# Fitting a nanobody to a DUF866 protein

The surface this nanobody covers is a patch of strands and loops, rich in acidic side chains, with aromatic residues along the strands. It belongs to a DUF866-domain-containing protein from saccharomyceta.

Target sequence: MPLALALSAELTGVTDLQPVDSPDSPYIYSFKLECTSCRETHPNFVDLTAYEMHDLSGSRGEANFVWRCRSCRRESSASFKAKPVPYTIEDSAKWKNVVEFEVRGLEFTEFKVEGPWTCKSEANGAIFEEVDLSQGEWFDYDEKAGEEVMITDVKWQIRRS

Starting nanobody: QVQLVESGGGMVQPGGSLRLSCAASGFTFRFSGMAWVRRAPGKGPEWVSTISYSSKKIYYADSVKGRFTISRDNAKNTLYLQMNSLKPEDTALYYCARAAGTSGRLGLPIIRYWGQGTQVTVSS

Structure prediction before any mutation:
Amino acid sequence: MPLALALSAELTGVTDLQPVDSPDSPYIYSFKLECTSCRETHPNFVDLTAYEMHDLSGSRGEANFVWRCRSCRRESSASFKAKPVPYTIEDSAKWKNVVEFEVRGLEFTEFKVEGPWTCKSEANGAIFEEVDLSQGEWFDYDEKAGEEVMITDVKWQIRRS
Amino acid sequence: QVQLVESGGGMVQPGGSLRLSCAASGFTFRFSGMAWVRRAPGKGPEWVSTISYSSKKIYYADSVKGRFTISRDNAKNTLYLQMNSLKPEDTALYYCARAAGTSGRLGLPIIRYWGQGTQVTVSS
């Protein structure tokens, strides 16, 4: 089943908002999940990265995340379908699917944003690193443009795609 | 829940030094920008300094530049302010704060959570 993590945010003076995600520094996605067979929930957030693979039972291949339901004992999995898609100034205040997953036997029910994002000055391309979205907003100053920049009203949604 | 607990304040003579500490909990400190803010008697809050979570970006108010040094220990979830060459004008209640960004040009608008403060008194 295809699922997406969707982002909506107001961008002022910045574009190309995306997670810092590389083999050397993988972005850690934190989700709550639910078993689709018996509706059992995992009590804590689980962590996923695009650069880790785990074996499925019975030599059925690999996935980025593998989980066994405590109640029905069903093996479930999630895998990233593509690289994250940047959220651009043209997307501002609109919902956009920024990460897509193929899931089997589970659904993600909640996302917790944590860890570094990057974005660029719309005016001049200067890079802003260490963008922390966990408070629903982020502010900085574009020294070259002489203007304040910001990301506000950050919202997340998990939806079928 | 966000908690910020300041310590290290006290009385000191002009020209003296103090080191403030702030113990942080209830959020992921290592990914959060942090700041110091002060409130002098009878005055509104004044931004003092901001530090990014990797310490690569550090900013100071003009009034303290060259005398104060902000630092952090992400392993201990602790923010510091080393205050040297203290002046009577530095007398204030000093607050540790969680910031929603890293630019010192933005000052107070990016400050979201404040501690209870620690009193610094500079007098002879």
């Amino acid at each position: 089943m295809p699922l997406a993590l969707a982002l909506s945010a107001e961008l002022t003076g910045v574009t190309d908002l995306q997670p810092v995600d590389s083999p050397d520094s993988p972005y850690i996605y934190s989700f709550k999940l639910e078993c689709t067979s018996c509706r059992e929930t995992h009590p804590n957030f689980v962590d996923l990265t695009a650069y880790e693979m785990h074996d499925l039972s019975g030599s059925r291949g690999e996935a980025n995340f593998v989980w066994r339901c405590r109640s029905c004992r069903r093996e479930s999995s999630a895998s990233f379908k593509a690289k994250p898609v940047p959220y651009t100034i043209e997307d501002s205040a609109k919902w956009k699917n920024v990460v897509e997953f193929e899931v089997r036997g589970l659904e993600f029910t909640e996302f917790k944003v944590e860890g570094p994002w990057t974005c660029k000055s719309e005016a001049n391309g200067a890079i802003f690193e260490e963008v922390d979205l966990s408070q629903g907003e982020w502010f900085d100053y574009d020294e070259k443009a002489g203007e304040e920049v910001m990301i506000t009203d950050v919202k997340w949604q998990i939806r079928r795609s | 829940q966000v908690q910020l607990v300041e310590s290290g304040g006290g009385m000191v003579q002009p020209g003296g030094s103090l080191r403030l500490s702030c113990a942080a909990s209830g959020f992921t400190f290592r990914f959060s920008g942090m700041a110091w803010v002060r409130r002098a008697p009878g005055k509104g809050p004044e931004w003092v300094s901001t530090i990014s979570y990797s310490s690569k970006k550090i900013y100071y108010a003009d009034s303290v530049k060259g005398r104060f040094t902000i630092s952090r220990d992400n392993a201990k979830n602790t923010l510091y302010l080393q205050m040297n060459s203290l002046k009577p004008e530095d007398t204030a209640l000093y607050y540790c704060a969680r910031a929603a960004g890293t630019s010192g040009r933005l000052g107070l608008p990016i400050i979201r959570y404040w501690g209870q403060g620690t009193q610094v008194t500079v007098s002879s």

All structures and changes in binding here are computed, not measured. Residues are numbered sequentially along each chain, without an antibody scheme. Each variant is built on and compared with the template, the best design so far.

## CDR3 beside target Q135 and E137

Does swapping the binder's L to N at position 106, I to L at 110 and R to W at 112 enhance binding? No, it greatly reduces predicted binding. Binder L106 rests against target E148, whereas N106 has no steady partner. L110 still meets target F139, and W112 trades a salt bridge with target E137 for packing against D132 and Q135. Binder K57 also loses its salt bridge to target D140. No single swap can be blamed.

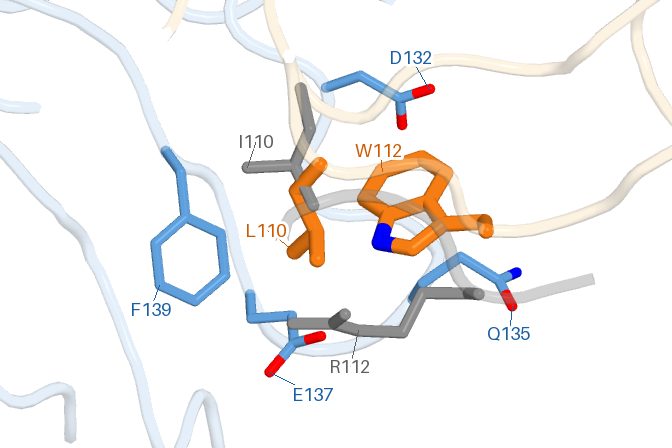
I to L at 110 and R to W at 112 near target D132, Q135, E137 and F139, with old side chains gray, new ones orange and target residues blue. Here and below, any dashes link polar atoms that lie close in one sampled model; a bond that most other predictions lack is treated as absent in the text.

Up, down or flat: where does binding go after R to S at position 112? Sharply up in the prediction, and this variant becomes the template. The salt bridge with target E137 gives way to a hydrogen bond with Q135. A small polar side chain may fit here better than a long charged one, despite the acidic surroundings.

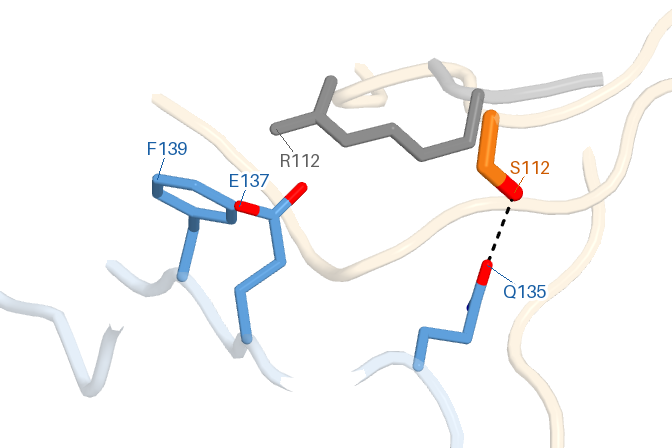
R to S at 112, with target Q135, E137 and F139.

## Around target E130

What does S to N at position 52 do to binding? Predicted binding becomes much weaker. Binder S52 only grazes target E130 in this template, and the variant cannot be placed reliably. Space may be tight, but there are no new contacts to confirm that.

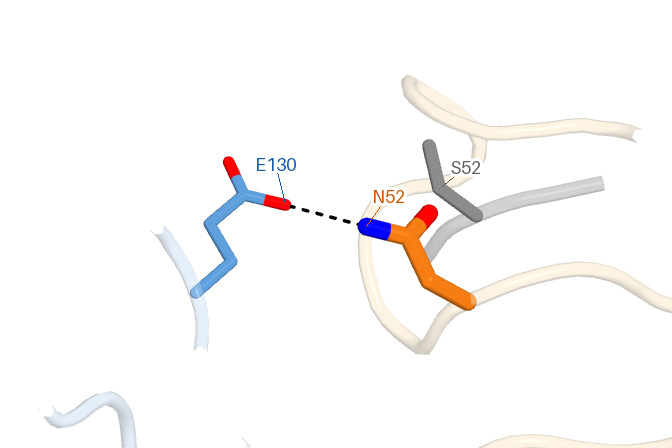
S to N at 52, beside target E130.

Should a variant with S to Y at position 54 and R to T at 98 bind worse than the template? Yes, it is expected to bind far worse. Binder S54 hydrogen-bonds to target E130, while binder R98 bonds to target S134 and leans on Q135. The swaps plausibly disturb these contacts, though the variant's position is too uncertain to tell.

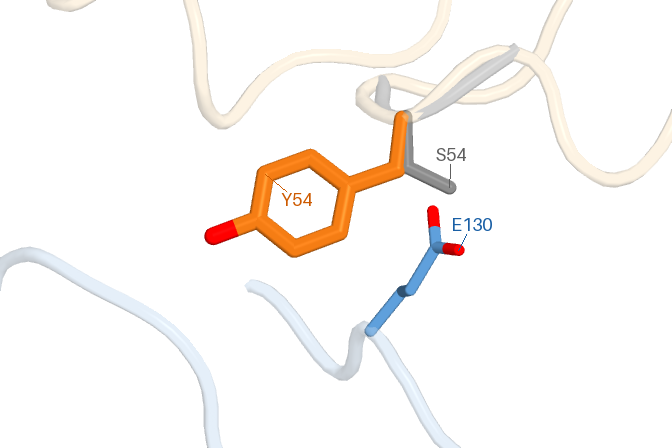
S to Y at 54 near target E130, with the variant laid onto the template's pose.

## CDR3 along the strands

Does I to M at position 110 improve binding? No, modelled binding falls steeply. Both side chains lie against target F139. Although binder R98 gains a salt bridge to target D132, binder T102 loses backbone hydrogen bonds to target F139 and D140, and binder S103 loses its bond to target E148. Branched isoleucine may support the loop better than flexible methionine.

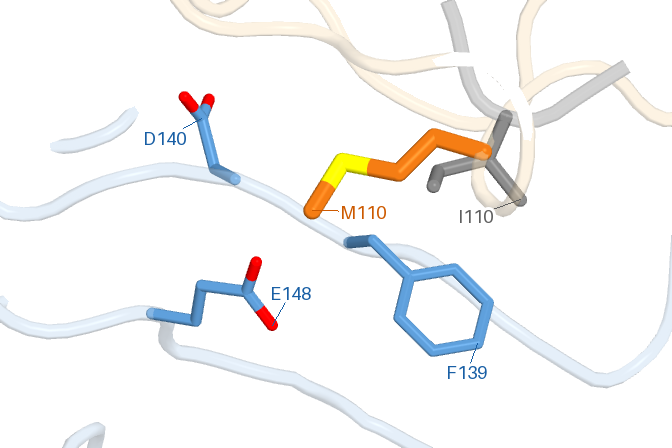
I to M at 110, with target F139, D140 and E148.

Is binding up, down or flat after A to L at position 100 and P to R at 109? Up, as computed, and both swaps carry forward. Binder L100 keeps alanine's backbone bond and packing with target F139 and also reaches Q135. Binder R109 forms a salt bridge with target E148, where proline had no lasting contact. These gains, with new packing by binder S103, R105 and L106, apparently outweigh the hydrogen bonds that T102 loses.

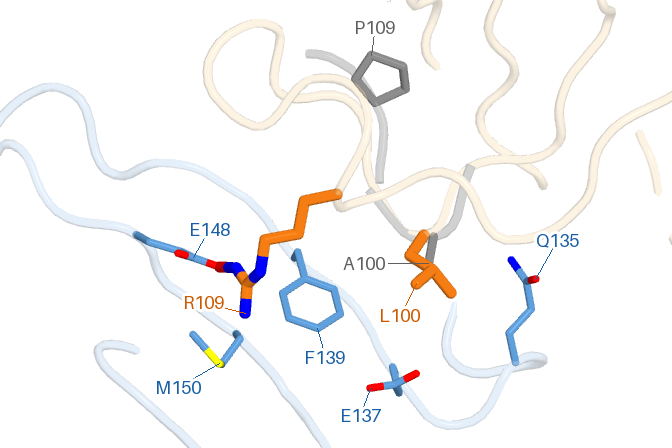
A to L at 100 and P to R at 109, with target Q135, E137, F139 and E148.

## CDR2 and the acidic side chains

How does Y to K at position 53 affect binding? It becomes weaker in the prediction. Lysine keeps tyrosine's packing and backbone hydrogen bond with target E130 and adds contact with P116, so the contacts do not explain the decline.

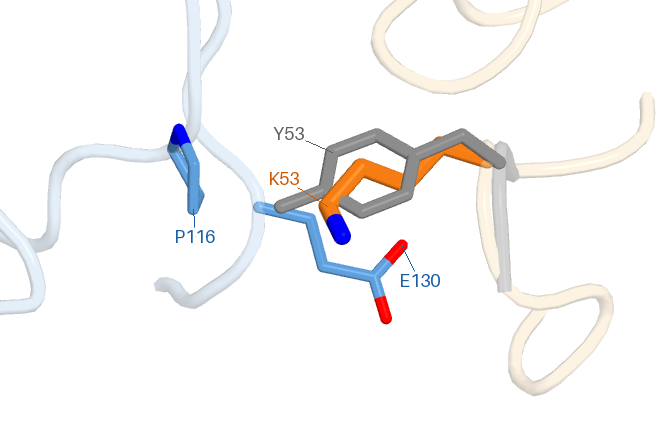
Y to K at 53, with target P116 and E130.

Should we expect worse binding from T to N at position 28, Y to R at 53 and R to G at 109? Yes, the prediction is far worse. Binder N28 loses threonine's hydrogen bond to target E114, and G109 cannot keep the salt bridge to target E148. Binder R53 reaches target P116, but positions 53 and 54 lose their backbone bonds to target E130. Any of these changes could contribute.

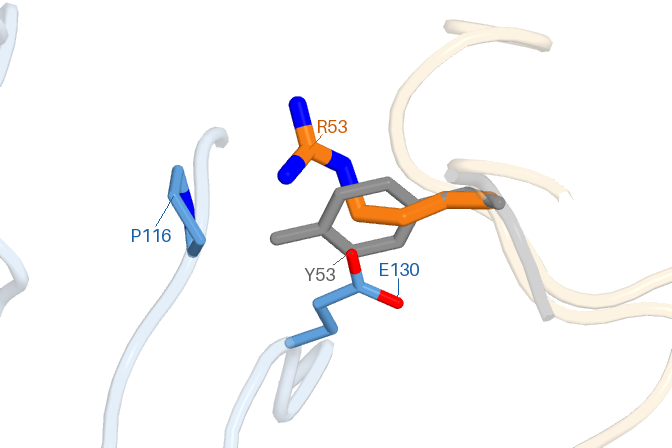
Y to R at 53, with target P116 and E130.

Does pairing S to K at position 52 with Y to K at 53 strengthen binding? No, it greatly weakens computed binding. Both positions lose their hydrogen bonds to target E130, and binder I110 leaves target F139. The drop exceeds that for K53 alone, suggesting that opposite charge cannot replace serine's fit at 52.

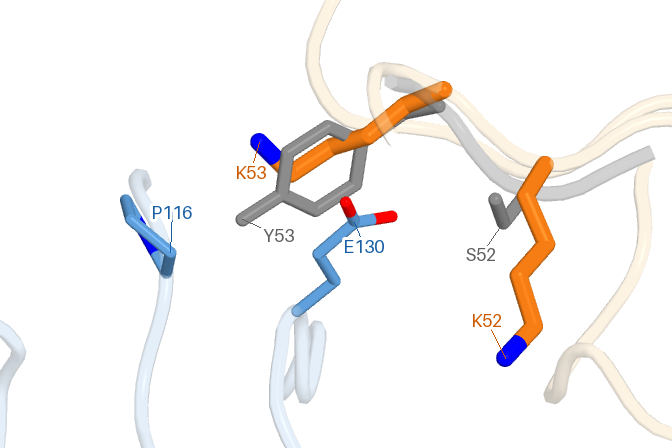
S to K at 52 and Y to K at 53, with target P116 and E130.

Does binding rise, fall or stay flat after K to R at position 57? It is predicted to stay about flat, and the template keeps K57. Either side chain forms a salt bridge with target D140, which probably makes them interchangeable.

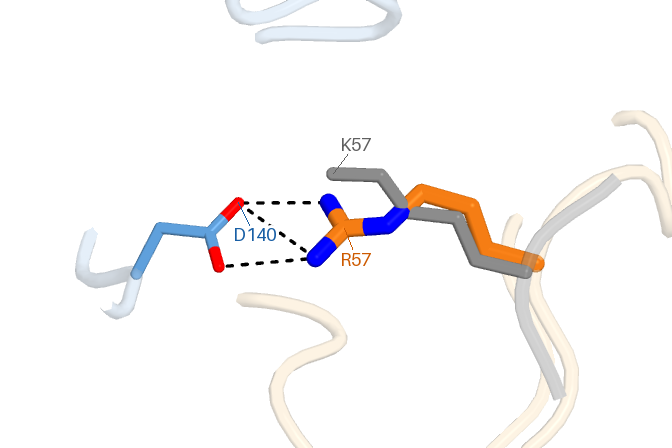
K to R at 57, beside target D140.

What follows from S to I at position 52 and S to E at 54? Modelled binding becomes much weaker. Both serines hydrogen-bond to target E130, whereas binder I52 merely rests against it and E54 hardly reaches it. Binder Y53 loses its backbone bond too. Isoleucine has no hydroxyl to offer, and glutamate may be repelled by the target's acid.

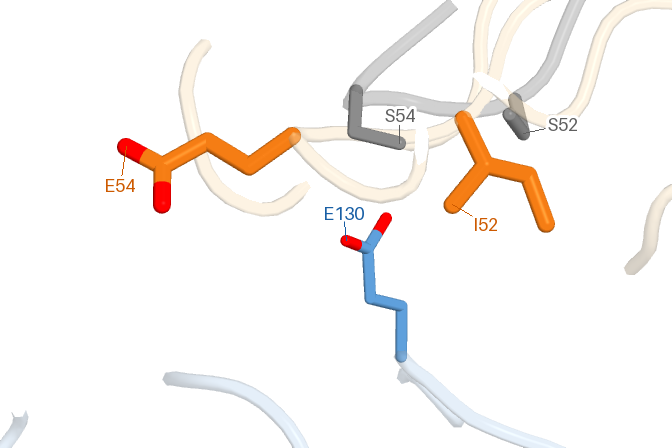
S to I at 52 and S to E at 54, beside target E130.

## Around target F139 and P116

Should I to G at position 110 with S to A at 112 bind worse than the template? Yes, it is predicted to be worse. Glycine gives up isoleucine's packing against target F139, and alanine lacks the hydroxyl that bonds to target Q135. New packing by binder L100 and S103 seems not to compensate.

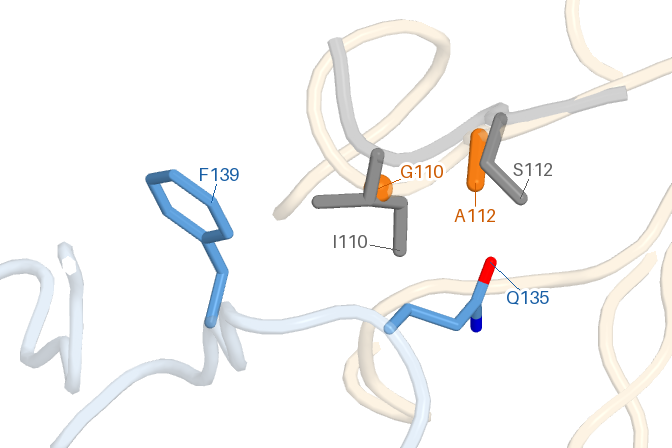
I to G at 110 and S to A at 112, with target Q135 and F139.

Is binding enhanced by F to K at position 31, Y to T at 53 and S to K at 54? No, predicted binding drops sharply. Binder F31 lies over target G115 and P116, which lysine only brushes. Binder T53 hydrogen-bonds to target E130, but K54 loses serine's bonds there, and binder T28 loses its bond to target E114. The cost may be spread over both binder loops.

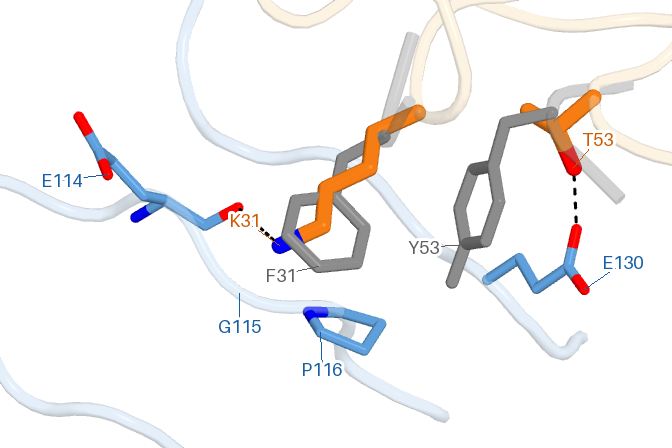
F to K at 31 and Y to T at 53, with target E114, G115, P116 and E130.

Up, down or flat after G to A at position 33, Y to M at 53 and T to S at 102? Computed binding goes up, making this the template. Binder M53 packs against target P116 as well as E130, though positions 53 and 54 lose their backbone bonds. Position 33 still has no steady contact, and 102 still only skims target F139 and D140. Methionine's nonpolar packing may help, but no variant isolates it.

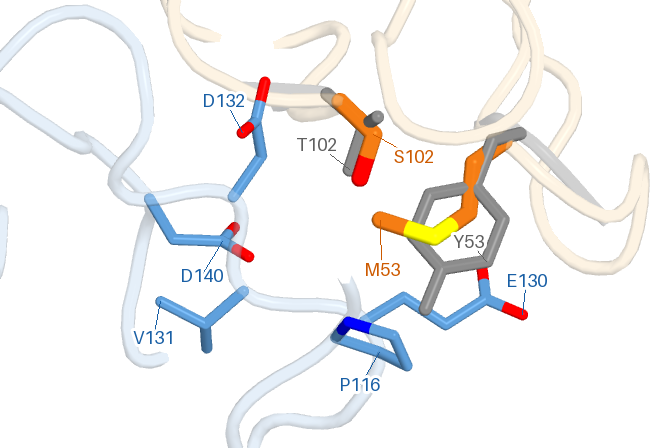
Y to M at 53 and T to S at 102, with target P116, E130 and D140.

What happens to binding with F to K at position 31, M to P at 53 and L to Q at 100? It is predicted to become much weaker. In the template, binder F31 and M53 both touch target P116, and binder L100 lies against target Q135 and F139. Losing these nonpolar side chains is a plausible cause, but the variant has no dependable modelled position to inspect.

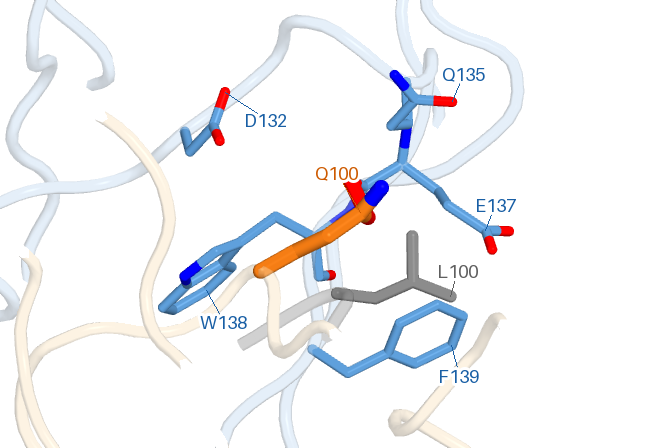
L to Q at 100, with target Q135, E137, W138 and F139.

## The interface as a whole

The best design carries A33, M53, L100, S102, R109 and S112. It is predicted to bind far better than the start, with a confidently modelled interface.

Final nanobody: QVQLVESGGGMVQPGGSLRLSCAASGFTFRFSAMAWVRRAPGKGPEWVSTISMSSKKIYYADSVKGRFTISRDNAKNTLYLQMNSLKPEDTALYYCARALGSSGRLGLRIISYWGQGTQVTVSS

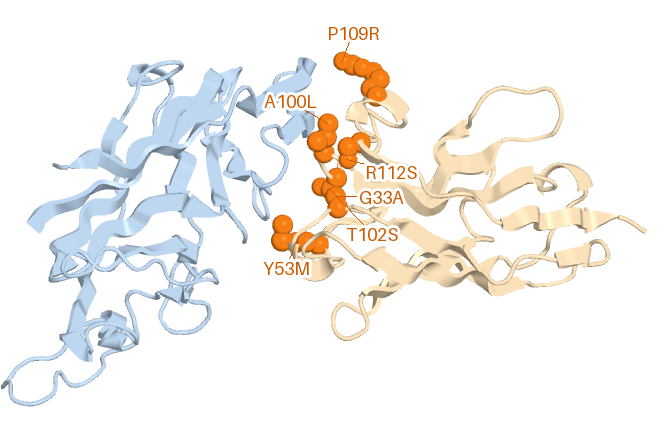
The final complex, with the target pale blue, the binder pale orange and side chains that differ from the start as orange spheres.

In CDR3, the predictions favor branched nonpolar side chains at 100, 106 and 110 around target F139, with a backbone hydrogen bond from position 100. Polar contacts surround them: binder R98 with target S134, binder R109 with target E148, and binder S112 with target Q135. Serine in place of arginine at 112 is the only gain traced to a single swap.

In CDR1 and CDR2, they favor small hydroxyl side chains, with T28 facing target E114 and S52 and S54 facing target E130, while binder F31 and M53 cover target P116. Much of this evidence comes from combined swaps. Position 57 accepts lysine or arginine.

The predictions argue against larger residues at 52 and 54, methionine or glycine at 110, and lysine at 31 or 53. Acidic as this surface is, added positive charge appears useful only where it can form a salt bridge without displacing a better-fitting side chain.